A protein surface where a helix lies beside a β-strand poses a mixed chemical problem. Nonpolar side chains, charged groups and backbone amides sit close together, and a binder must cover the first without depriving the others of hydrogen-bonding partners. The target here was S-adenosylmethionine decarboxylase proenzyme from Gammaproteobacteria, and the binder was a nanobody. All structures and binding effects were computational predictions, with no experimental measurement involved.

The target sequence was: MKPLGQHYLMECDGVDKTLLANPEQLKNVLYQSAQAANAQVLLGHCHHFGEGQGVTGVLLLQESHISIHTWPEYAYAAIDVFMCGEAQPQRAIEVLLMSLQPTHHRCQLIARSPLMMAQGRVAPYVL

The starting nanobody was: DVQLVESGGGLVQPGGSLRLSCAASESISDEDFMAWYRQGPGEQRELVAVILGDGSANYADSVKGRFTISRDNAKNMVYLLMSNLRPEDTAVYYCNRSSPDPWGQGTQVTVSS

In silico complex, binder last:
Amino acid sequence: MKPLGQHYLMECDGVDKTLLANPEQLKNVLYQSAQAANAQVLLGHCHHFGEGQGVTGVLLLQESHISIHTWPEYAYAAIDVFMCGEAQPQRAIEVLLMSLQPTHHRCQLIARSPLMMAQGRVAPYVL
Amino acid sequence: DVQLVESGGGLVQPGGSLRLSCAASESISDEDFMAWYRQGPGEQRELVAVILGDGSANYADSVKGRFTISRDNAKNMVYLLMSNLRPEDTAVYYCNRSSPDPWGQGTQVTVSS
Repeated sequence: MKPLGQHYLMECDGVDKTLLANPEQLKNVLYQSAQAANAQVLLGHCHHFGEGQGVTGVLLLQESHISIHTWPEYAYAAIDVFMCGEAQPQRAIEVLLMSLQPTHHRCQLIARSPLMMAQGRVAPYVL
Repeated sequence: DVQLVESGGGLVQPGGSLRLSCAASESISDEDFMAWYRQGPGEQRELVAVILGDGSANYADSVKGRFTISRDNAKNMVYLLMSNLRPEDTAVYYCNRSSPDPWGQGTQVTVSS
């Protein structure tokens, strides 16, 4: 049985620090990712914490959300892609990887379902 | 940890072709994104190609149209077919799974006349 939602948690290491501190470029990357996933953007915002500082950004989607939080000081971004319905979150992950160009990535898929539909396993979070 | 072992590199002339292989020590599922990275002399590691469980692939602009990534989950294998190779493709090539697995030793590709 297909879960109600698919939640990708992705770590991108070794990302260009200038990109990670650029809210407009990051917002554009998130929009392109949502488009590739055939998801509909309802609204989006990226907040910049200051010159050379990180960005936290989110797109609210008809199909749930995409979010990013960056730490330019570590060349690192943490990303959530959570989508339901007919959206294809794996296409968003693909675009995010090609746009961010990390030197290393890690990604985990978590199935999201109510207990009555789960019939089993939710992948554990690695903390 | 899953061990990833790259092979198939070598010395090739410009315009030549090579097929890289990546063997995983454990099962590769449809949920794993598989990728190839490369690191040229004195350069940072660069993402080259990614392939999803359904076979969909994407490529860095520098290799688009020349490289093809593929996967065979039944054999726990990922491949990178490289054609029309250029000197700038010279690098150590690494495969990667979308998990915190350690890097393998990579396979050296050298494009030189």

Residues were numbered sequentially along each chain, without an antibody numbering scheme. Every change was made in the binder, on the best design to that point, called the working design.

The first variant carried N96→W in CDR3. The starting nanobody could not be placed reliably on the target, so N96 had no assignable contacts. The predicted effect on affinity was detrimental. The tryptophan variant was equally hard to place, leaving no structural explanation, and the change was dropped.

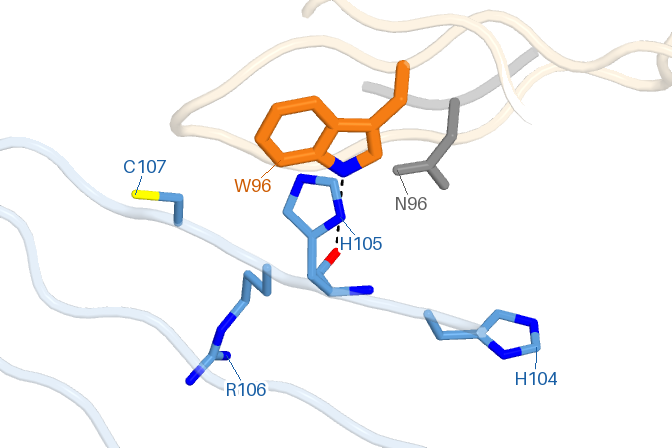
N96→W is shown near target H104, H105, R106 and C107, with the old side chain gray, the new one orange and target residues blue. Only one of the repeated predictions is pictured each time, with dashes for its possible hydrogen bonds; the text goes by what most predictions agree on, which may be fewer bonds.

L52→F + P100→R altered CDR2 and CDR3, again at positions without known partners. This variant was predicted to engage the target less strongly than the working design. The added aromatic ring and positive charge yielded no dependable binding mode, and neither was kept.

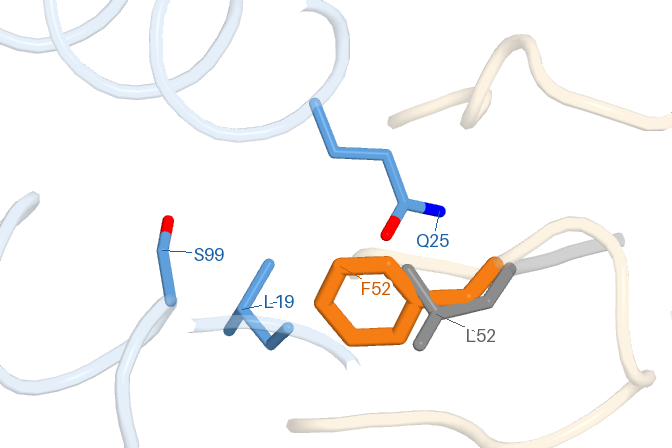
L52→F is shown with target L19, Q25 and S99, the old binder overlaid on the new pose.

N58→K + S99→A replaced small polar residues in CDR2 and CDR3 whose contacts were likewise undefined. The variant was expected to bind more tightly, and it became the working design. A credible interface now emerged, in which K58 lay against E94 and M98 of the target helix and A99 grazed target C107. Lysine's hydrocarbon stem plausibly suited the methionine, and its charge the nearby glutamate, although the paired changes could not be credited separately.

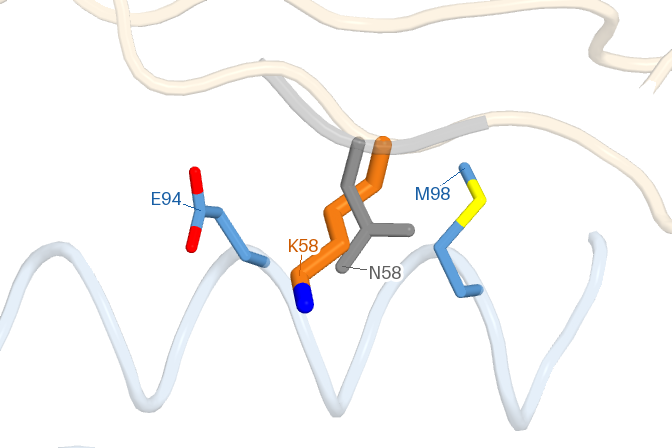
N58→K is shown with target E94 and M98.

D54→Q + P100→E changed a CDR2 aspartate that formed a salt bridge with target R91 and a CDR3 proline that rested against target R106. Predicted binding fell sharply, and the pose became uncertain. Glutamine could not supply the charge for the salt bridge, a plausible cost, but the new glutamate may also have contributed.

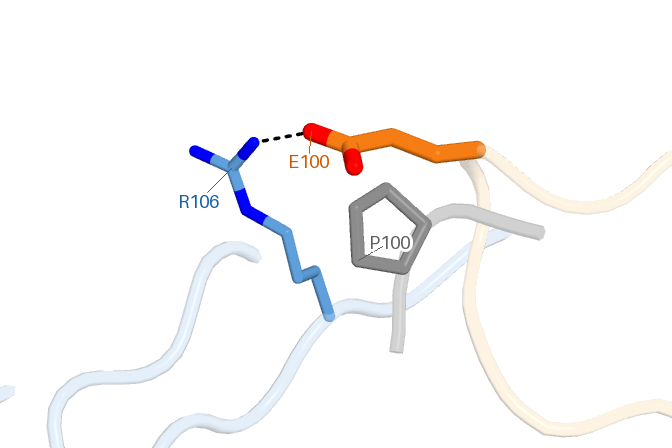
P100→E is shown with target R106.

E31→M replaced a CDR1 glutamate that lay against target L109. The result was a far looser predicted binder, with no settled position on the target. Methionine might have seemed a natural neighbor for leucine, and the contacts did not explain the loss.

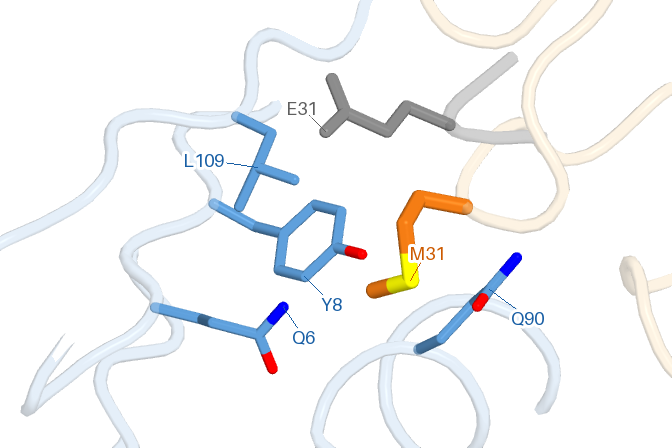
E31→M is shown with target Q6, Y8, Q90 and L109.

F33→W + Y59→I changed a CDR1 phenylalanine nestled against target Y8, Q90 and I93, and a CDR2 tyrosine that only brushed target M98. The computed effect on affinity was strongly detrimental, and the interface was no longer well defined. The larger indole may not have fitted where the phenyl ring had, though its effect was confounded with the loss of the tyrosine.

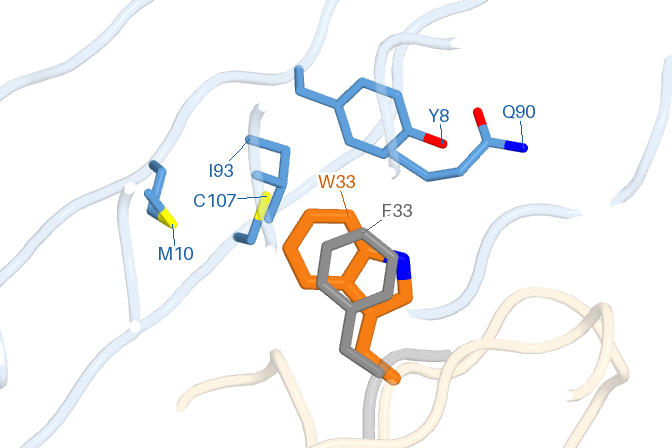
F33→W is shown with target Y8, M10, Q90, I93 and C107.

D54→M + P100→A returned to the residues that met target R91 and R106, respectively. In the model, this variant engaged the target much less strongly than the working design and could not be placed with confidence. As with glutamine, position 54 had lost its charge, which suggested a role for the salt bridge, but proline had again been replaced at the same time.

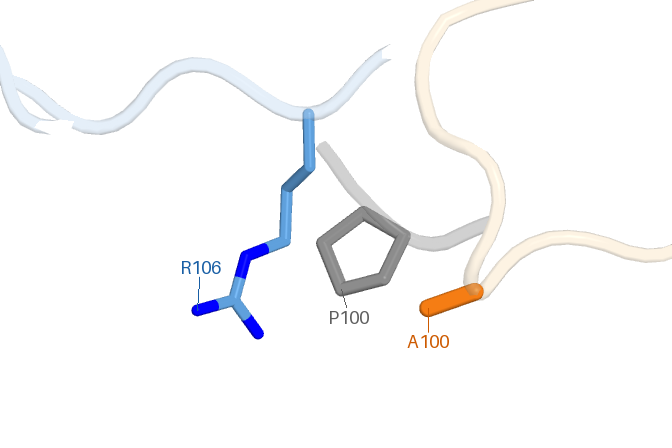
P100→A is shown with target R106.

V50→A + Y59→I involved CDR2 residues that both reached target M98, the valine closely and the tyrosine marginally. Much weaker binding was expected of this variant, and no reliable pose remained. Shortening the valine may have uncovered the methionine, or the tyrosine may have helped to support the binder's own structure.

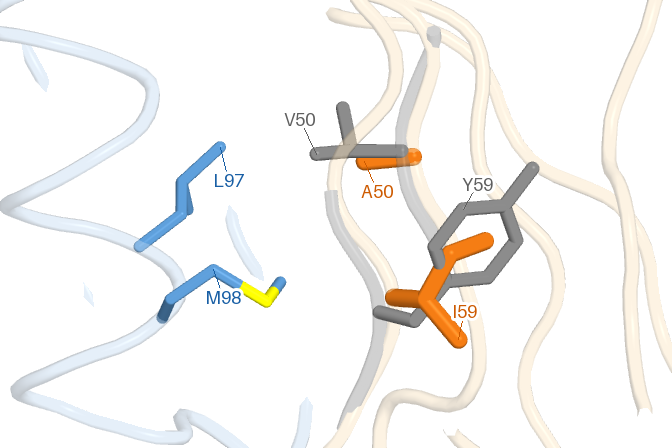
V50→A + Y59→I is shown with target L97 and M98, the variant overlaid on the earlier design's pose.

Y59→T + S98→V combined another replacement of that tyrosine with a change at a CDR3 serine whose backbone was hydrogen-bonded to the backbone of target C107. Predicted binding dropped steeply, and the binder's placement became doubtful. Valine retained the same backbone groups, but its branched side chain may have hindered their approach to the strand. Loss of Y59, shared with the earlier isoleucine variants, was an equally possible cause.

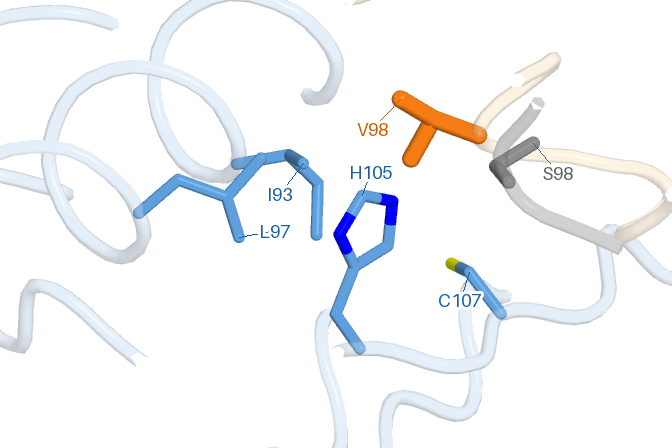
S98→V is shown with target I93, L97, H105 and C107.

S56→G + P100→G removed a CDR2 hydroxyl that hydrogen-bonded to target E94, along with the proline beside target R106. The outcome was a far tighter predicted binder, which became the working design. The glycines made only glancing contacts, G56 with target R91 and E94 and G100 with target H105 and R106. Elsewhere, binder V50 gained contact with target L97, and binder R97 formed a backbone hydrogen bond to target H105. Glycine's small size and conformational freedom may have let the loops settle better, though neither change was tested alone.

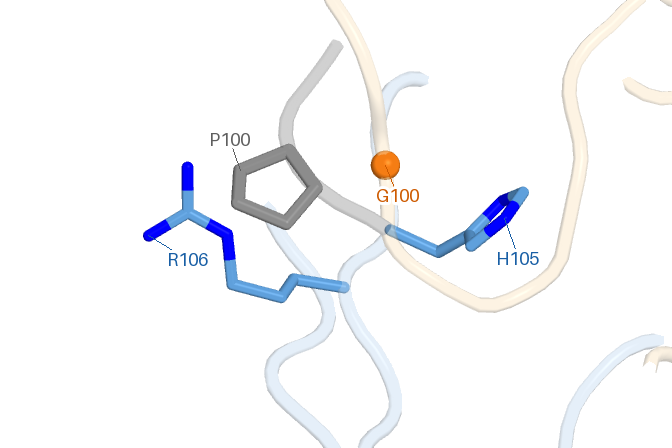
P100→G is shown with target H105 and R106.

D54→H + G56→Y altered the aspartate paired with target R91 and the glycine that skirted target R91 and E94. The predicted effect on affinity was severely detrimental. H54 hydrogen-bonded to target Q90, while Y56 leaned against R91 and hydrogen-bonded to it. These contacts apparently did not compensate for the missing salt bridge, the added bulk, or both.

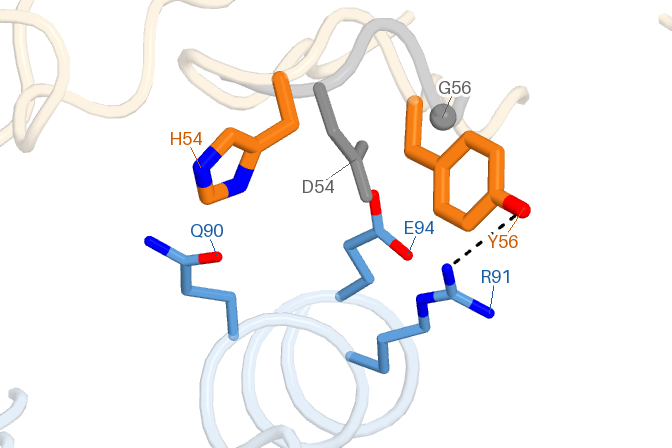
D54→H + G56→Y is shown with target Q90, R91 and E94.

K58→N restored the original asparagine in place of the lysine lying against target E94 and M98. The variant was predicted to engage the target less strongly than the working design. N58 touched the same residues, and binder D30 and G53 gained backbone hydrogen bonds to target Q90, but binder V50 lost contact with M98. This isolated reversal supported the value of lysine, perhaps through its reach and its charge near E94.

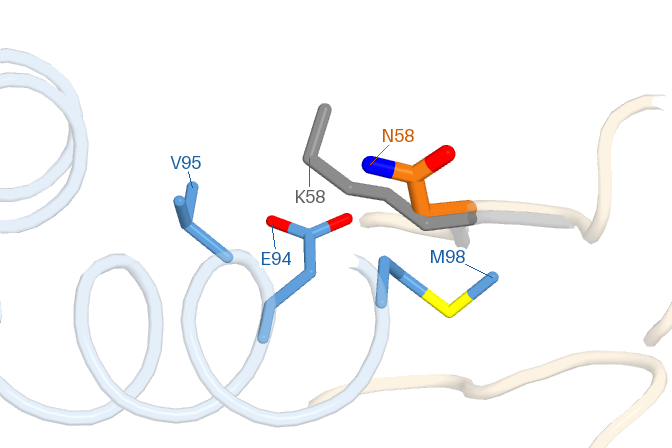
K58→N is shown with target E94, V95 and M98.

K58→R placed a different cation at the same position beside target E94 and M98. This variant was expected to bind far more weakly. Arginine kept those contacts and formed a salt bridge with E94, but it also came close to the positive charge of target R91. Binder F33 gained target Y8 while losing L97 and H105, binder L52 lost R91, and binder Y37 gained H104. Repulsion and disturbed packing probably outweighed the new ion pair, so positive charge alone was evidently insufficient here.

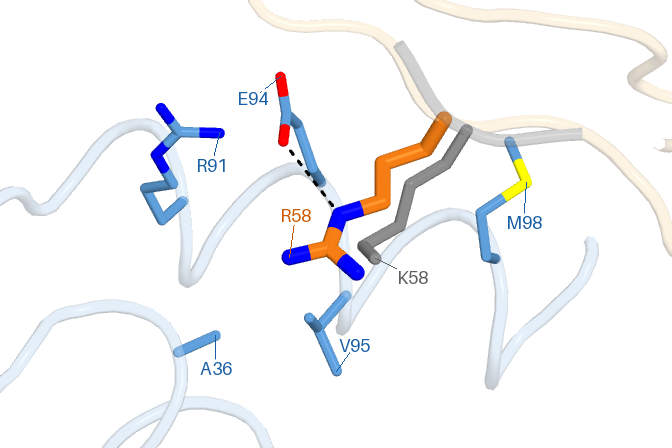
K58→R is shown with target R91, E94, V95 and M98.

G53→K added a side chain at a CDR2 position that had no persistent contact with the target. Predicted binding rose, and the variant became the working design. The lysine made no lasting contact either, but binder D32 now lay against target Y8 and L109, while binder E31 left L109. The benefit was presumably indirect, perhaps arising from a shift in the neighboring CDR1 loop.

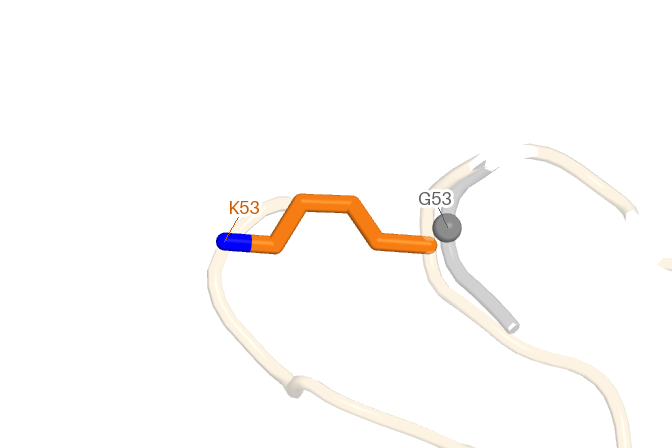
G53→K is shown, with no target residue near enough to be drawn.

F33→L replaced the ring that by then bridged I93 and L97 of the target helix and H105 and C107 of the strand. The result was a much looser predicted binder. Leucine reached only L97 and H105. Binder L52 also lost target R91, and binder D54 gained a hydrogen bond to target Q90 but approached the like-charged E94. Together with the tryptophan variant, this suggested that the site favored phenylalanine's particular size and shape.

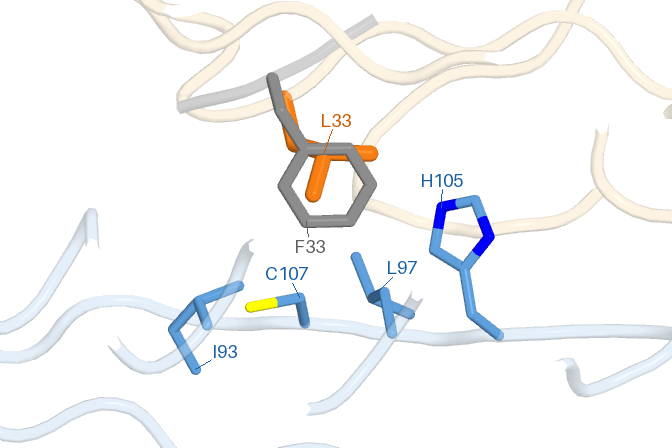
F33→L is shown with target I93, L97, H105 and C107.

D32→H + S98→L changed the aspartate lying against target Y8 and L109 and the serine that made backbone hydrogen bonds with target H105 and C107. The computed effect on affinity was strongly detrimental, and the pose could no longer be trusted. A larger nonpolar residue at position 98 may again have obstructed strand pairing, although the histidine could have been responsible.

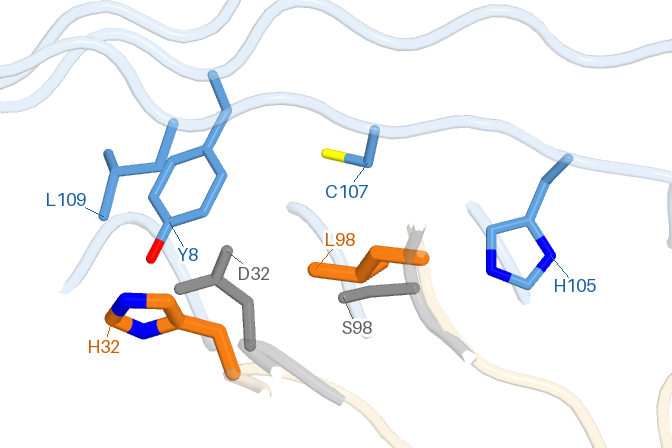
D32→H + S98→L is shown with target Y8, H105, C107 and L109.

L52→S + G56→S introduced hydroxyls in place of the leucine that covered target Q90, R91 and E94 and the glycine that lightly touched R91 and E94. The variant was predicted to engage the target about as strongly as the working design, which was retained. Both serines hydrogen-bonded to R91 and E94. Binder F33 traded target L97 and H105 for Y8 and Q90, binder Y37 gained H104, and binder R97 lost its bond to H105. The polar gains appeared roughly to balance the losses.

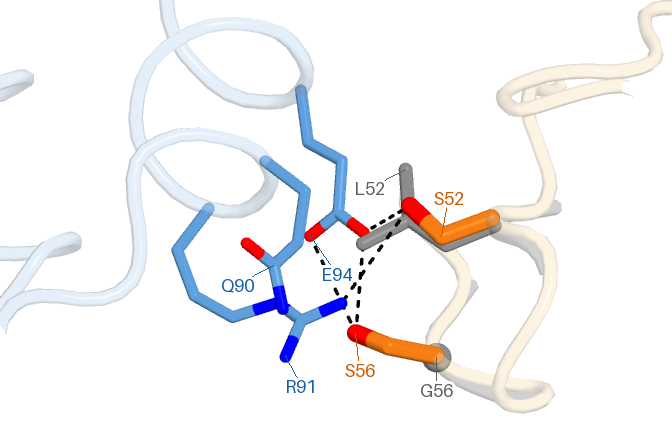
L52→S + G56→S is shown with target Q90, R91 and E94.

The best design overall therefore carried G53→K + S56→G + N58→K + S99→A + P100→G. It had a confidently modelled interface and was predicted to bind far more tightly than the starting nanobody.

Its sequence was: DVQLVESGGGLVQPGGSLRLSCAASESISDEDFMAWYRQGPGEQRELVAVILKDGGAKYADSVKGRFTISRDNAKNMVYLLMSNLRPEDTAVYYCNRSAGDPWGQGTQVTVSS

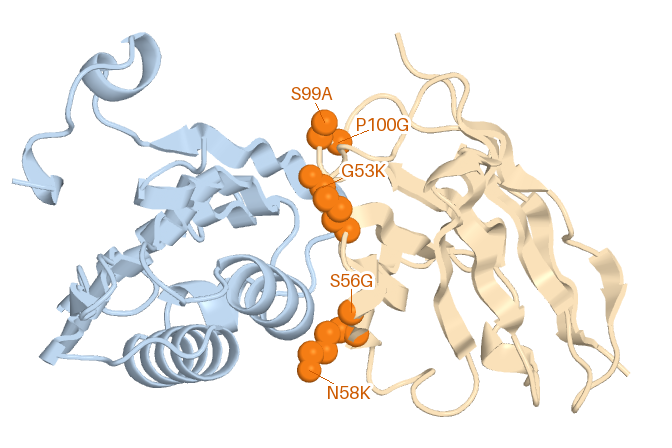
The final complex is shown with the target pale blue, the binder pale orange and side chains that differ from the start as orange spheres.

Taken together, the predictions favored a binder that spanned helix and strand, with phenylalanine at position 33 between them. Along the target helix, they favored nonpolar cover of L97 and M98 by binder L47 and V50, an aspartate at 54 opposite R91, and lysine at 58 beside E94 and M98. Binder position 52 accepted leucine, or serine when 56 was also serine. Along the strand, they favored backbone hydrogen bonds from binder R97 and a small residue at 98, supported by the binder's framework aromatics Y37 and W103, which, like L47, were never varied. Glycines at binder positions 56 and 100 were favored as a pair, and lysine at 53 apparently helped indirectly.

The clearest changes to avoid were leucine at 33, arginine or asparagine at 58, and methionine at 31. Removing the charge at 54, enlarging residue 98 and replacing Y59 were also disfavored, though only in combination with other changes. New hydrogen bonds or salt bridges did not by themselves improve predicted binding when existing interactions were lost in exchange.